# An antibody Fv against a Roseateles cupin

The binder covers a largely β-strand surface of a cupin from Roseateles: a stretch near the N terminus, parts of other strands, and the adjoining loops. The target sequence may represent one domain of the protein. Every structure here is modelled, and whether binding rises or falls is a computed prediction that no experiment has checked.

Target: MPDGPLRLLVNRYVIREGANLPWHLHPEQRYAYVESGSIRVEDERGNSQVYAPGQTLVEQRQVVHRGINLGQGEVSLLVFDYVPRGVHTNTVVRTSAP

Starting Fv: VH: QVQLVQSGAEVKKPGSSVKVSCRASGGTSGYALTSWVRQAPGQGLEWMGGIIIAVGKTHYAQKFQGRVTITADASTSTAYMELSSLRSEDTAVYYCAREESTDNDDGYTENGAFPYWGQGTLVTVSS VL: AIRMTQSPSSVSASVGDRVTITCRASQSIFFFLAWYQQKPGKAPKLLIYSASNLQSGVPSRFSGSGSGTDFTLTISSLQPEDFATYYCQQYFNFPFTFGPGTKVDIK

Predicted starting complex, target first:
Amino acid sequence: MPDGPLRLLVNRYVIREGANLPWHLHPEQRYAYVESGSIRVEDERGNSQVYAPGQTLVEQRQVVHRGINLGQGEVSLLVFDYVPRGVHTNTVVRTSAP
Amino acid sequence: QVQLVQSGAEVKKPGSSVKVSCRASGGTSGYALTSWVRQAPGQGLEWMGGIIIAVGKTHYAQKFQGRVTITADASTSTAYMELSSLRSEDTAVYYCAREESTDNDDGYTENGAFPYWGQGTLVTVSS
Amino acid sequence: AIRMTQSPSSVSASVGDRVTITCRASQSIFFFLAWYQQKPGKAPKLLIYSASNLQSGVPSRFSGSGSGTDFTLTISSLQPEDFATYYCQQYFNFPFTFGPGTKVDIK
């Protein structure tokens, strides 16, 4: 178990058609399941991967990345964040691209 | 602090329509899901539908079979619920409720855990 | 639609008692479950979200647990202000649905 008291945050996130989300990172590792749509995830290390419905994506802590909705219609994700108690969000937006 | 203020009580005849308003104040995002939940006297809670005001996206419970229409005016942060072809069993308190707004760049959420509720609007349908 | 059930439908309890309310979903809702308290004439008040997270301003005697189909709300030491009706609610799939409620009355 990680140190200290932790809490699970669960959200359904919707990414609209044509969205090019800003570069960001998660202080803690994020788990997401693609319910619908396809999303490309690019990271600061030069990696790029496309995720389709039914696939799980794991976003490593402290790695700057972004998501791009590749298709027609919305992308819907089930998002699971396991964060320290007192933390209300697991996302830090970066003001400039890598 | 988010506050939701609803329009006043209404008395309606069977077959008519009612439109209830819900105005949000206190710096809420238009990307928070705003829902309508009703409660008949002595009964439990029933989700009717909801809207994301900023984008106009709606969701409806099938039970109302096209009788409910949810709209919004983004310029006034107001949601509306119209229920048509009223029946006596539609007598209930109608609440609006809103999820916690998330201001991040991952998109927007469609959650149903509601920390914010309006005061309720009693709609009485009687012949 | 996902059917939610609650047990018991009512309970009579004394101040200081431990009260446990269960909620069951007709299919997995993972952790997408909320608990509400409602007093007569008032709007519901959110107690728990994401199955186990205490809403800001809610006393620590309230706790939630469970995942999948089976969930529990616990009041560790019942207080006079806790006599109310409690509802669970799933928000995994539309339409969102509530359980039928559990009334907690003074013994």

Numbering runs sequentially along each chain, without an antibody numbering scheme. Binder residues are marked VH or VL, and unmarked residues belong to the target. Each variant is built on, and compared with, the incumbent, meaning the best design so far.

## CDR-L3 and Arg12

VL N93Q lengthens an amide side chain in CDR-L3. The starting Fv cannot be placed reliably on the target, so VL Asn93 has no assignable contacts. The substitution is predicted to boost binding, and this variant becomes the incumbent. VL Gln93 only grazes Arg12, too little to explain the gain.

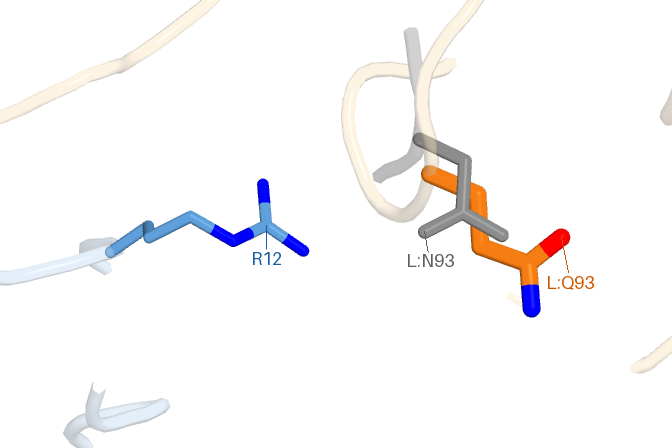
VL N93Q with target Arg12; close-ups show the old side chain in gray, the new one in orange and target residues in blue. Only one of the repeated predictions is pictured each time, with dashes for its possible hydrogen bonds; a bond that most other predictions lack is treated as absent in the text.

Next door, VL F94Q replaces a ring that lightly touches Arg12 with a polar amide. The result is a large predicted loss, and VL Phe94 stays. The variant has no dependable pose, which so faint an original contact does not readily explain.

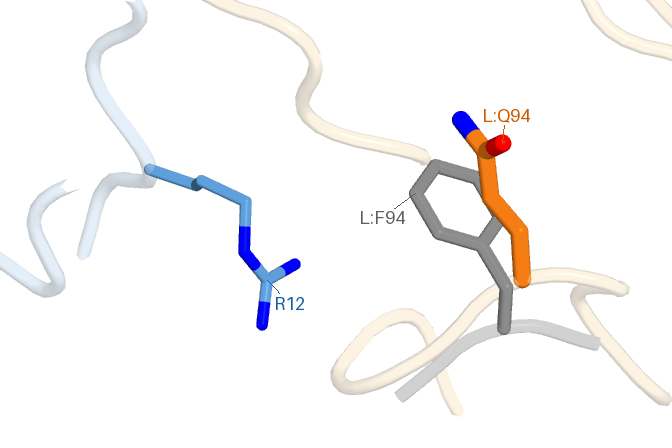
VL F94Q with target Arg12.

## The VH and VL loops along the strand

VH D106F puts an aromatic ring in place of a CDR-H3 aspartate that forms a backbone-to-backbone hydrogen bond with Arg16 and rests against Ala19 and Asn20. The calculation disfavors it. VH Phe106 lies against Pro22 instead, without the earlier contacts. The ring may draw the loop away from its backbone pairing, and it removes a negative charge near Arg16.

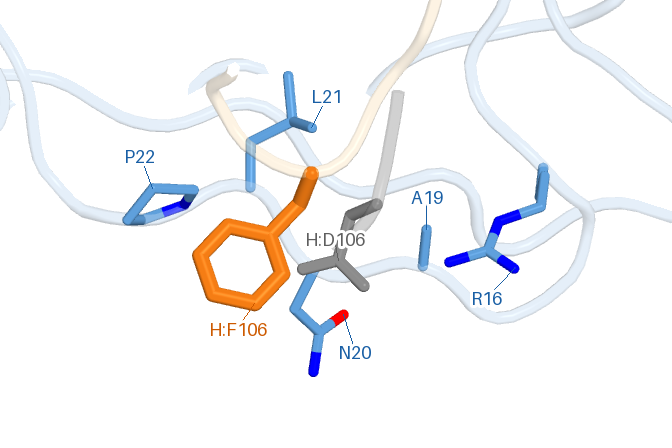
VH D106F with target Arg16, Ala19, Asn20, Leu21 and Pro22.

VL S50N and VL F92W are made together. VL Ser50, in CDR-L2, sits against Leu9 and hydrogen-bonds to the Val10 backbone, while VL Phe92, in CDR-L3, contacts Leu78 and bonds to Arg12 through its own backbone. The pair is predicted to diminish binding and is dropped. Both hydrogen bonds survive, VL Asn50 trades Leu9 for Val10, VL Trp92 adds packing with Arg12, and VH Asp106 gains a salt bridge to Arg16. However, packing is lost between VH Lys57 and Glu74, VL Phe31 and Val10, and VL Phe32 and Phe80. The larger side chains may shift the Fv, though neither can be blamed alone.

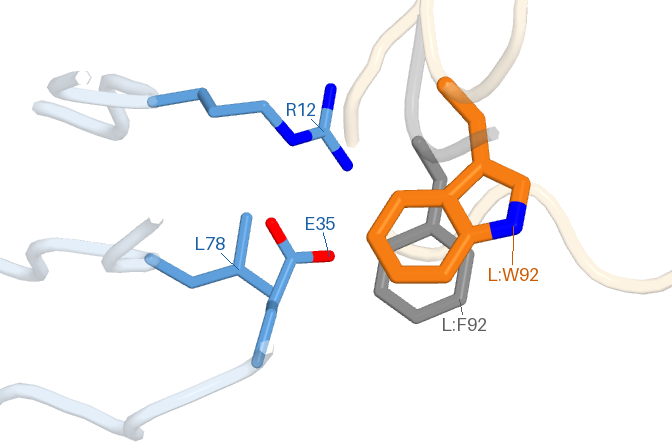
VL F92W with target Arg12, Glu35 and Leu78.

In CDR-H2, VH K57I replaces a lysine that lies against Glu74 and forms a salt bridge with it. Predicted binding falls sharply, so the lysine is retained. No reliable pose remains. Isoleucine has neither the reach nor the charge to pair with glutamate, suggesting that the salt bridge helps position the Fv.

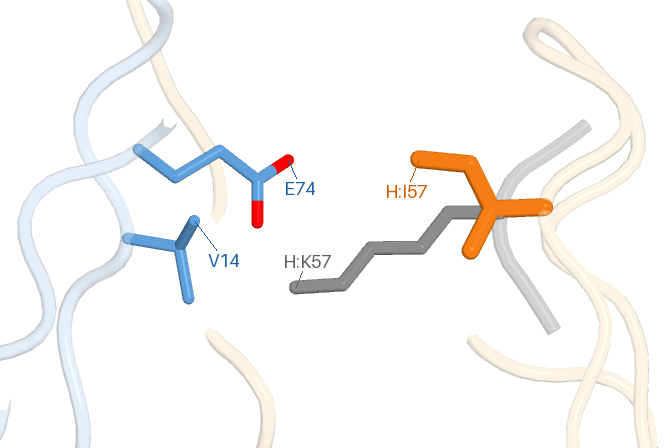
VH K57I with target Val14 and Glu74.

The next variant combines VH G107F with VL F31H. VH Gly107 skims Tyr13, Val14 and Leu21, and VL Phe31, in CDR-L1, lies against Leu8 and Val10. This is a predicted loss, and the incumbent stands. The complex becomes too uncertain to read contacts from. A rigid ring might crowd CDR-H3, or histidine might sit poorly beside nonpolar residues; the effects cannot be separated.

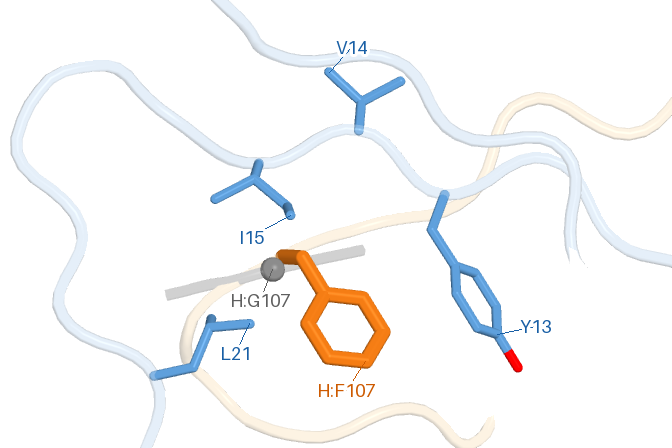
VH G107F with target Tyr13, Val14, Ile15 and Leu21.

VL F30W enlarges a CDR-L1 ring that just reaches Phe80, and the accompanying VL S50P replaces the serine that contacts Leu9 and the Val10 backbone. The calculation strongly disfavors the pair, and neither is kept. The Fv has no settled placement. Proline cannot donate a hydrogen bond and constrains the loop, a plausible cause, but the tryptophan may also contribute.

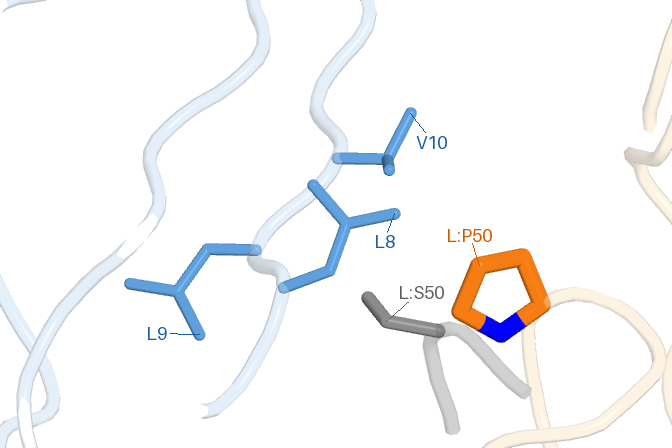
VL S50P with target Leu8, Leu9 and Val10.

VL N53W changes a CDR-L2 asparagine that rests on Arg7 and hydrogen-bonds to the Leu8 backbone. It is predicted to diminish binding and is set aside. VL Trp53 keeps those interactions and spreads onto Leu8, Leu9, Val83, Val87 and His88, while VL Ser52 gains a hydrogen bond to Arg7. Yet VH Asn104 loses its hydrogen bond to Tyr13, and VL Phe32 leaves Phe80. Extra contact at the edge seems to come at the expense of the fit elsewhere.

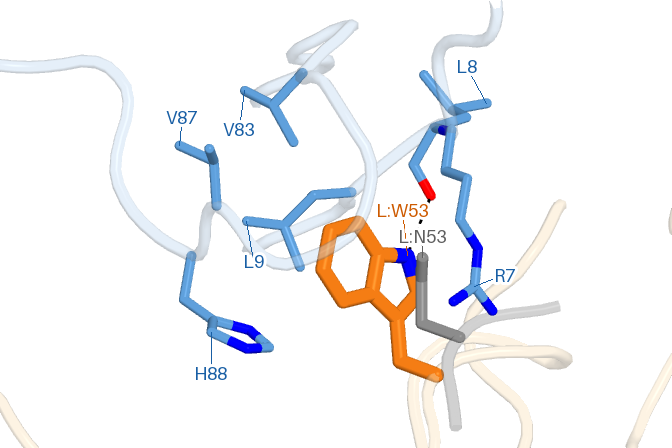
VL N53W with target Arg7, Leu8, Leu9, Val83, Val87 and His88.

VH E110T shortens a CDR-H3 residue that pairs backbone to backbone with Arg12 and lies against Val14. A large predicted loss follows, and the glutamate stays. The variant cannot be placed with confidence. Threonine has the same backbone groups, so the cause is probably its short, branched side chain or the missing charge, either of which could unsettle the loop.

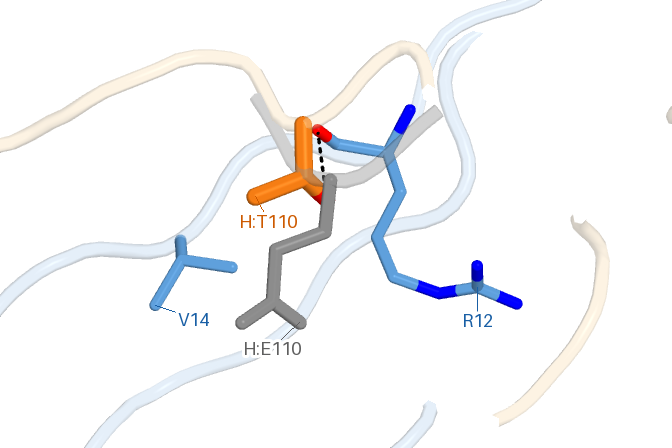
VH E110T with target Arg12 and Val14.

## CDR-H3 and the surface around Val10

VH Y108W is paired with VL F31G. VH Tyr108 shares a backbone hydrogen bond with Val14, contacts Val14 and Arg16, and hydrogen-bonds to Glu74. VL Phe31 covers Leu8 and Val10. The pair is predicted to boost binding greatly, and the variant becomes the incumbent. VH Trp108 keeps the backbone bond and the packing but lacks the hydrogen bond to Glu74. VL Gly31 only brushes its former partners, and VL Tyr91 now settles against Val10. The broader indole may cover the strand better, or removing the VL ring may allow a closer approach; neither substitution is tested alone.

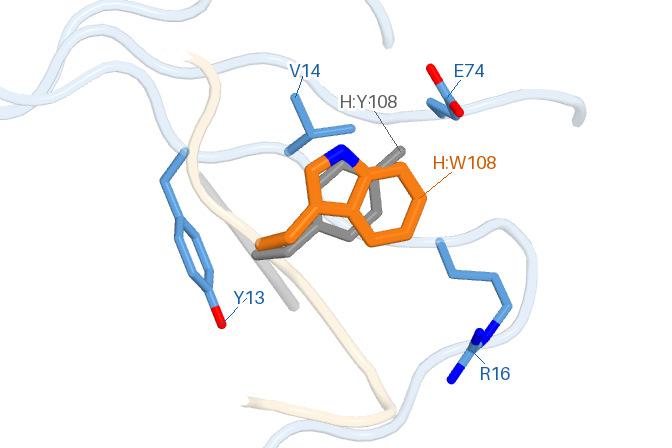
VH Y108W with target Tyr13, Val14, Arg16 and Glu74.

VL F30Y and VL F32L alter CDR-L1 together. In the incumbent, VL Phe30 rests on Phe80, and VL Phe32 contacts Val10, Asn11, Leu78 and Phe80. The variant is strongly disfavored by the calculation and is dropped. It yields no trustworthy pose. Leucine may fail to cover this broad, mostly nonpolar patch, although the added tyrosine hydroxyl could also interfere.

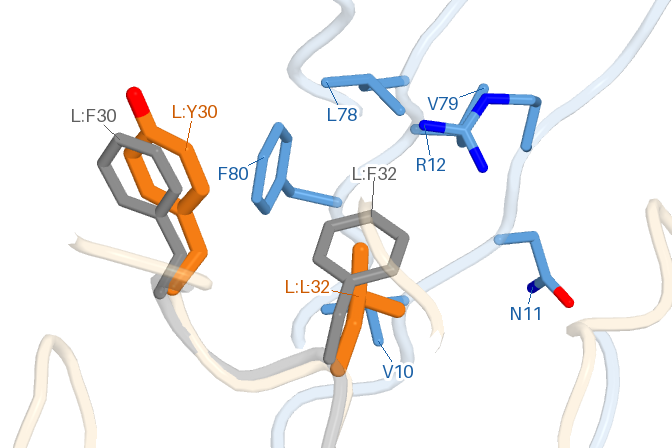
VL F32L and VL F30Y laid onto the incumbent's pose, with target Val10, Asn11, Leu78 and Phe80.

In CDR-H3, VH D105E accompanies VH G107L. VH Asp105 hydrogen-bonds to Arg16 through its backbone, and VH Gly107 makes glancing contact with Tyr13, Val14 and Ile15. The result is a predicted gain, and both are carried forward in the new incumbent. VH Glu105 merely grazes Arg16, but VH Leu107 lies against Tyr13, as does VH Thr109. Better coverage of that aromatic ring is a likely reason, though the glutamate's share is unknown.

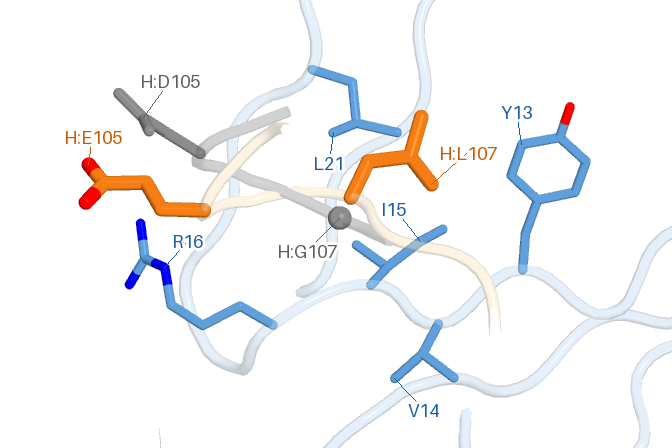
VH G107L and VH D105E with target Tyr13, Val14, Ile15, Arg16 and Leu21.

VL F32H, on its own, puts a smaller, polar ring in place of the phenylalanine touching Val10, Asn11, Leu78 and Phe80. It is predicted to diminish binding severely, so VL Phe32 stays. No reliable pose emerges. A flat ring alone is apparently insufficient, and the patch seems to need a large hydrophobic face.

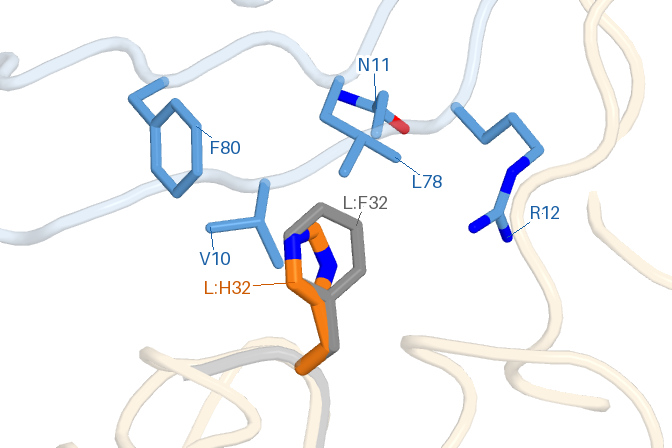
VL F32H laid onto the incumbent's pose, with target Val10, Asn11, Leu78 and Phe80.

VL F32I changes the same phenylalanine, this time with VL Y49I, which replaces a framework tyrosine in faint contact with Leu9 and His88. This is a large predicted loss, leaving the incumbent in place. VL Ile32 reaches Val10 and Phe80 but misses Asn11 and Leu78, and VL Ile49 has no persistent contact. VL Ser50 slides from Leu9 to Leu8, bonding to its backbone, while VL Phe30 leaves Phe80 and VL Tyr91 leaves Val10. Isoleucine probably underfills the patch, although the framework change may share the blame.

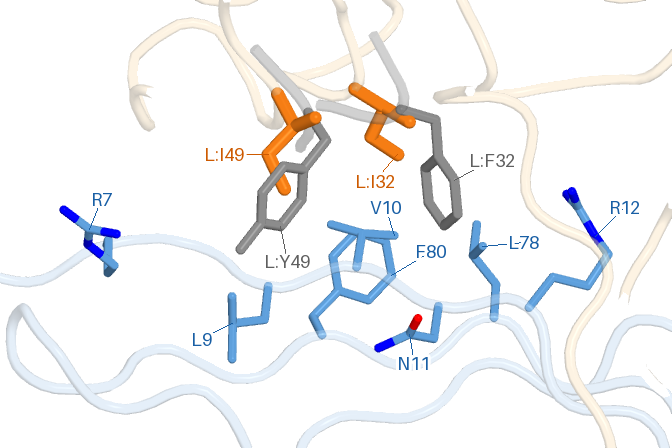
VL F32I and VL Y49I with target Leu9, Val10, Asn11, Leu78 and Phe80.

## CDR-L3 between Val10 and Arg12

VL Y91S removes a ring that lies against Val10, at a position whose backbone hydrogen-bonds to Arg12. The calculation disfavors it, and the tyrosine is kept. VL Ser91 preserves the hydrogen bond but loses Val10. VH Glu110 gains a backbone hydrogen bond to Arg12 and VH Asn111 gains packing with Asn11, which apparently do not make up for the missing ring.

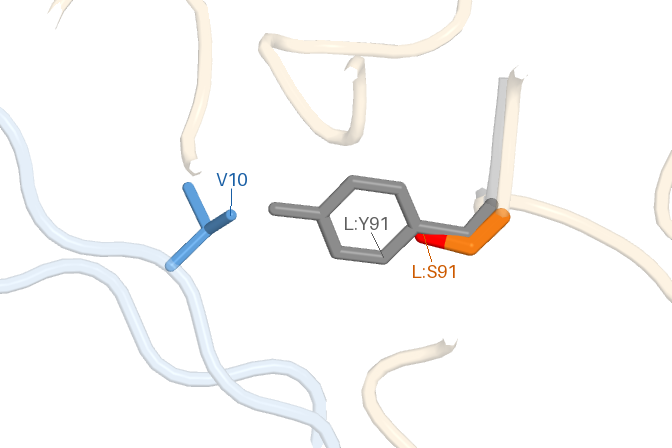
VL Y91S with target Val10.

VL F94Q is now made in the current incumbent, where VL Phe94 rests against Arg12. Predicted binding is essentially unchanged, and the incumbent is retained. VL Gln94 makes no lasting contact, and VH Glu110 comes close to the like-charged Glu74. The same substitution caused a large predicted loss earlier, so the intervening changes may have made the interface less dependent on this ring.

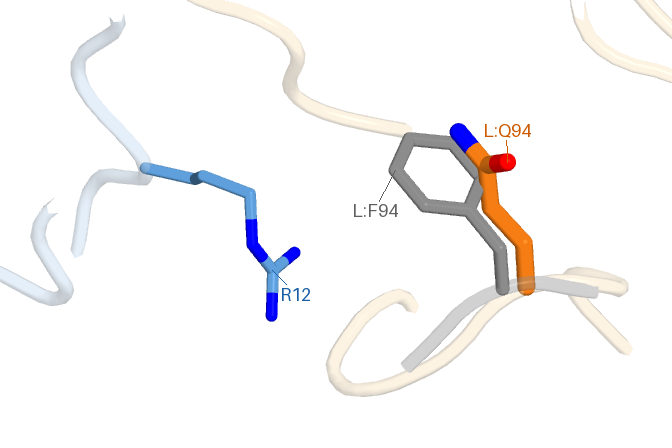
VL F94Q with target Arg12.

## The assembled interface

The best design overall carries VH D105E, G107L and Y108W, with VL F31G and N93Q. It is strongly favored by the calculation over the starting Fv, and its modelled interface is confident.

Final Fv: VH: QVQLVQSGAEVKKPGSSVKVSCRASGGTSGYALTSWVRQAPGQGLEWMGGIIIAVGKTHYAQKFQGRVTITADASTSTAYMELSSLRSEDTAVYYCAREESTDNEDLWTENGAFPYWGQGTLVTVSS VL: AIRMTQSPSSVSASVGDRVTITCRASQSIFGFLAWYQQKPGKAPKLLIYSASNLQSGVPSRFSGSGSGTDFTLTISSLQPEDFATYYCQQYFQFPFTFGPGTKVDIK

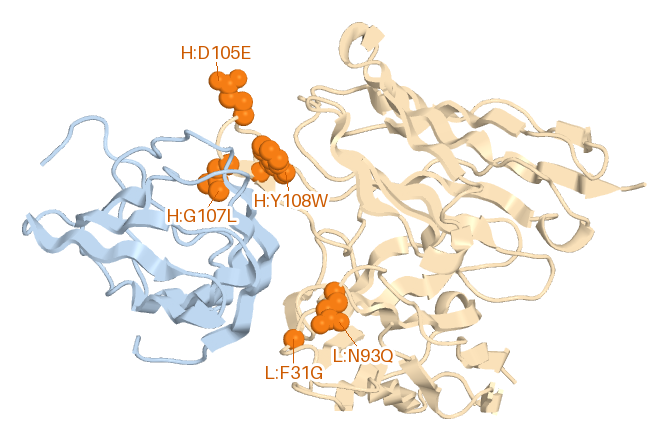
The whole final complex, with the target in pale blue, the binder in pale orange and side chains that differ from the start as orange spheres.

## What the target wants

The predictions favor a binder that follows the target's backbone from Leu8 to Arg16. VH Asp106, Trp108 and Glu110 pair backbone to backbone with Arg16, Val14 and Arg12, respectively, and VH Asn111 bonds to Asn11 and Arg12. The VL Tyr91 and Phe92 backbones also hold Arg12, while the small polar VL Ser50 and Asn53 bond to the backbone at Val10 and Leu8.

They also favor aromatic cover for Val10, Leu78 and Phe80. VL Phe32 is central, since every variant replacing it is a large predicted loss, and VL Phe30, Tyr91 and Phe92 complete the cluster. VH Trp108 over Val14 and Arg16, VH Leu107 against Tyr13, and VL Gly31 all belong to favored variants, though each arrives with a second substitution. Charge is best matched by VH Lys57 opposite Glu74 and VH Asp106 opposite Arg16.

The calculations argue against smaller or polar replacements for VL Phe32, loss of the VL Tyr91 ring, removal of the VH Lys57 charge, and threonine in place of VH Glu110. Bulky rings at VH position 106 or VL position 53 are also disfavored, as they reach new surface while existing contacts are lost. VL Phe94 appears dispensable only in the improved interface.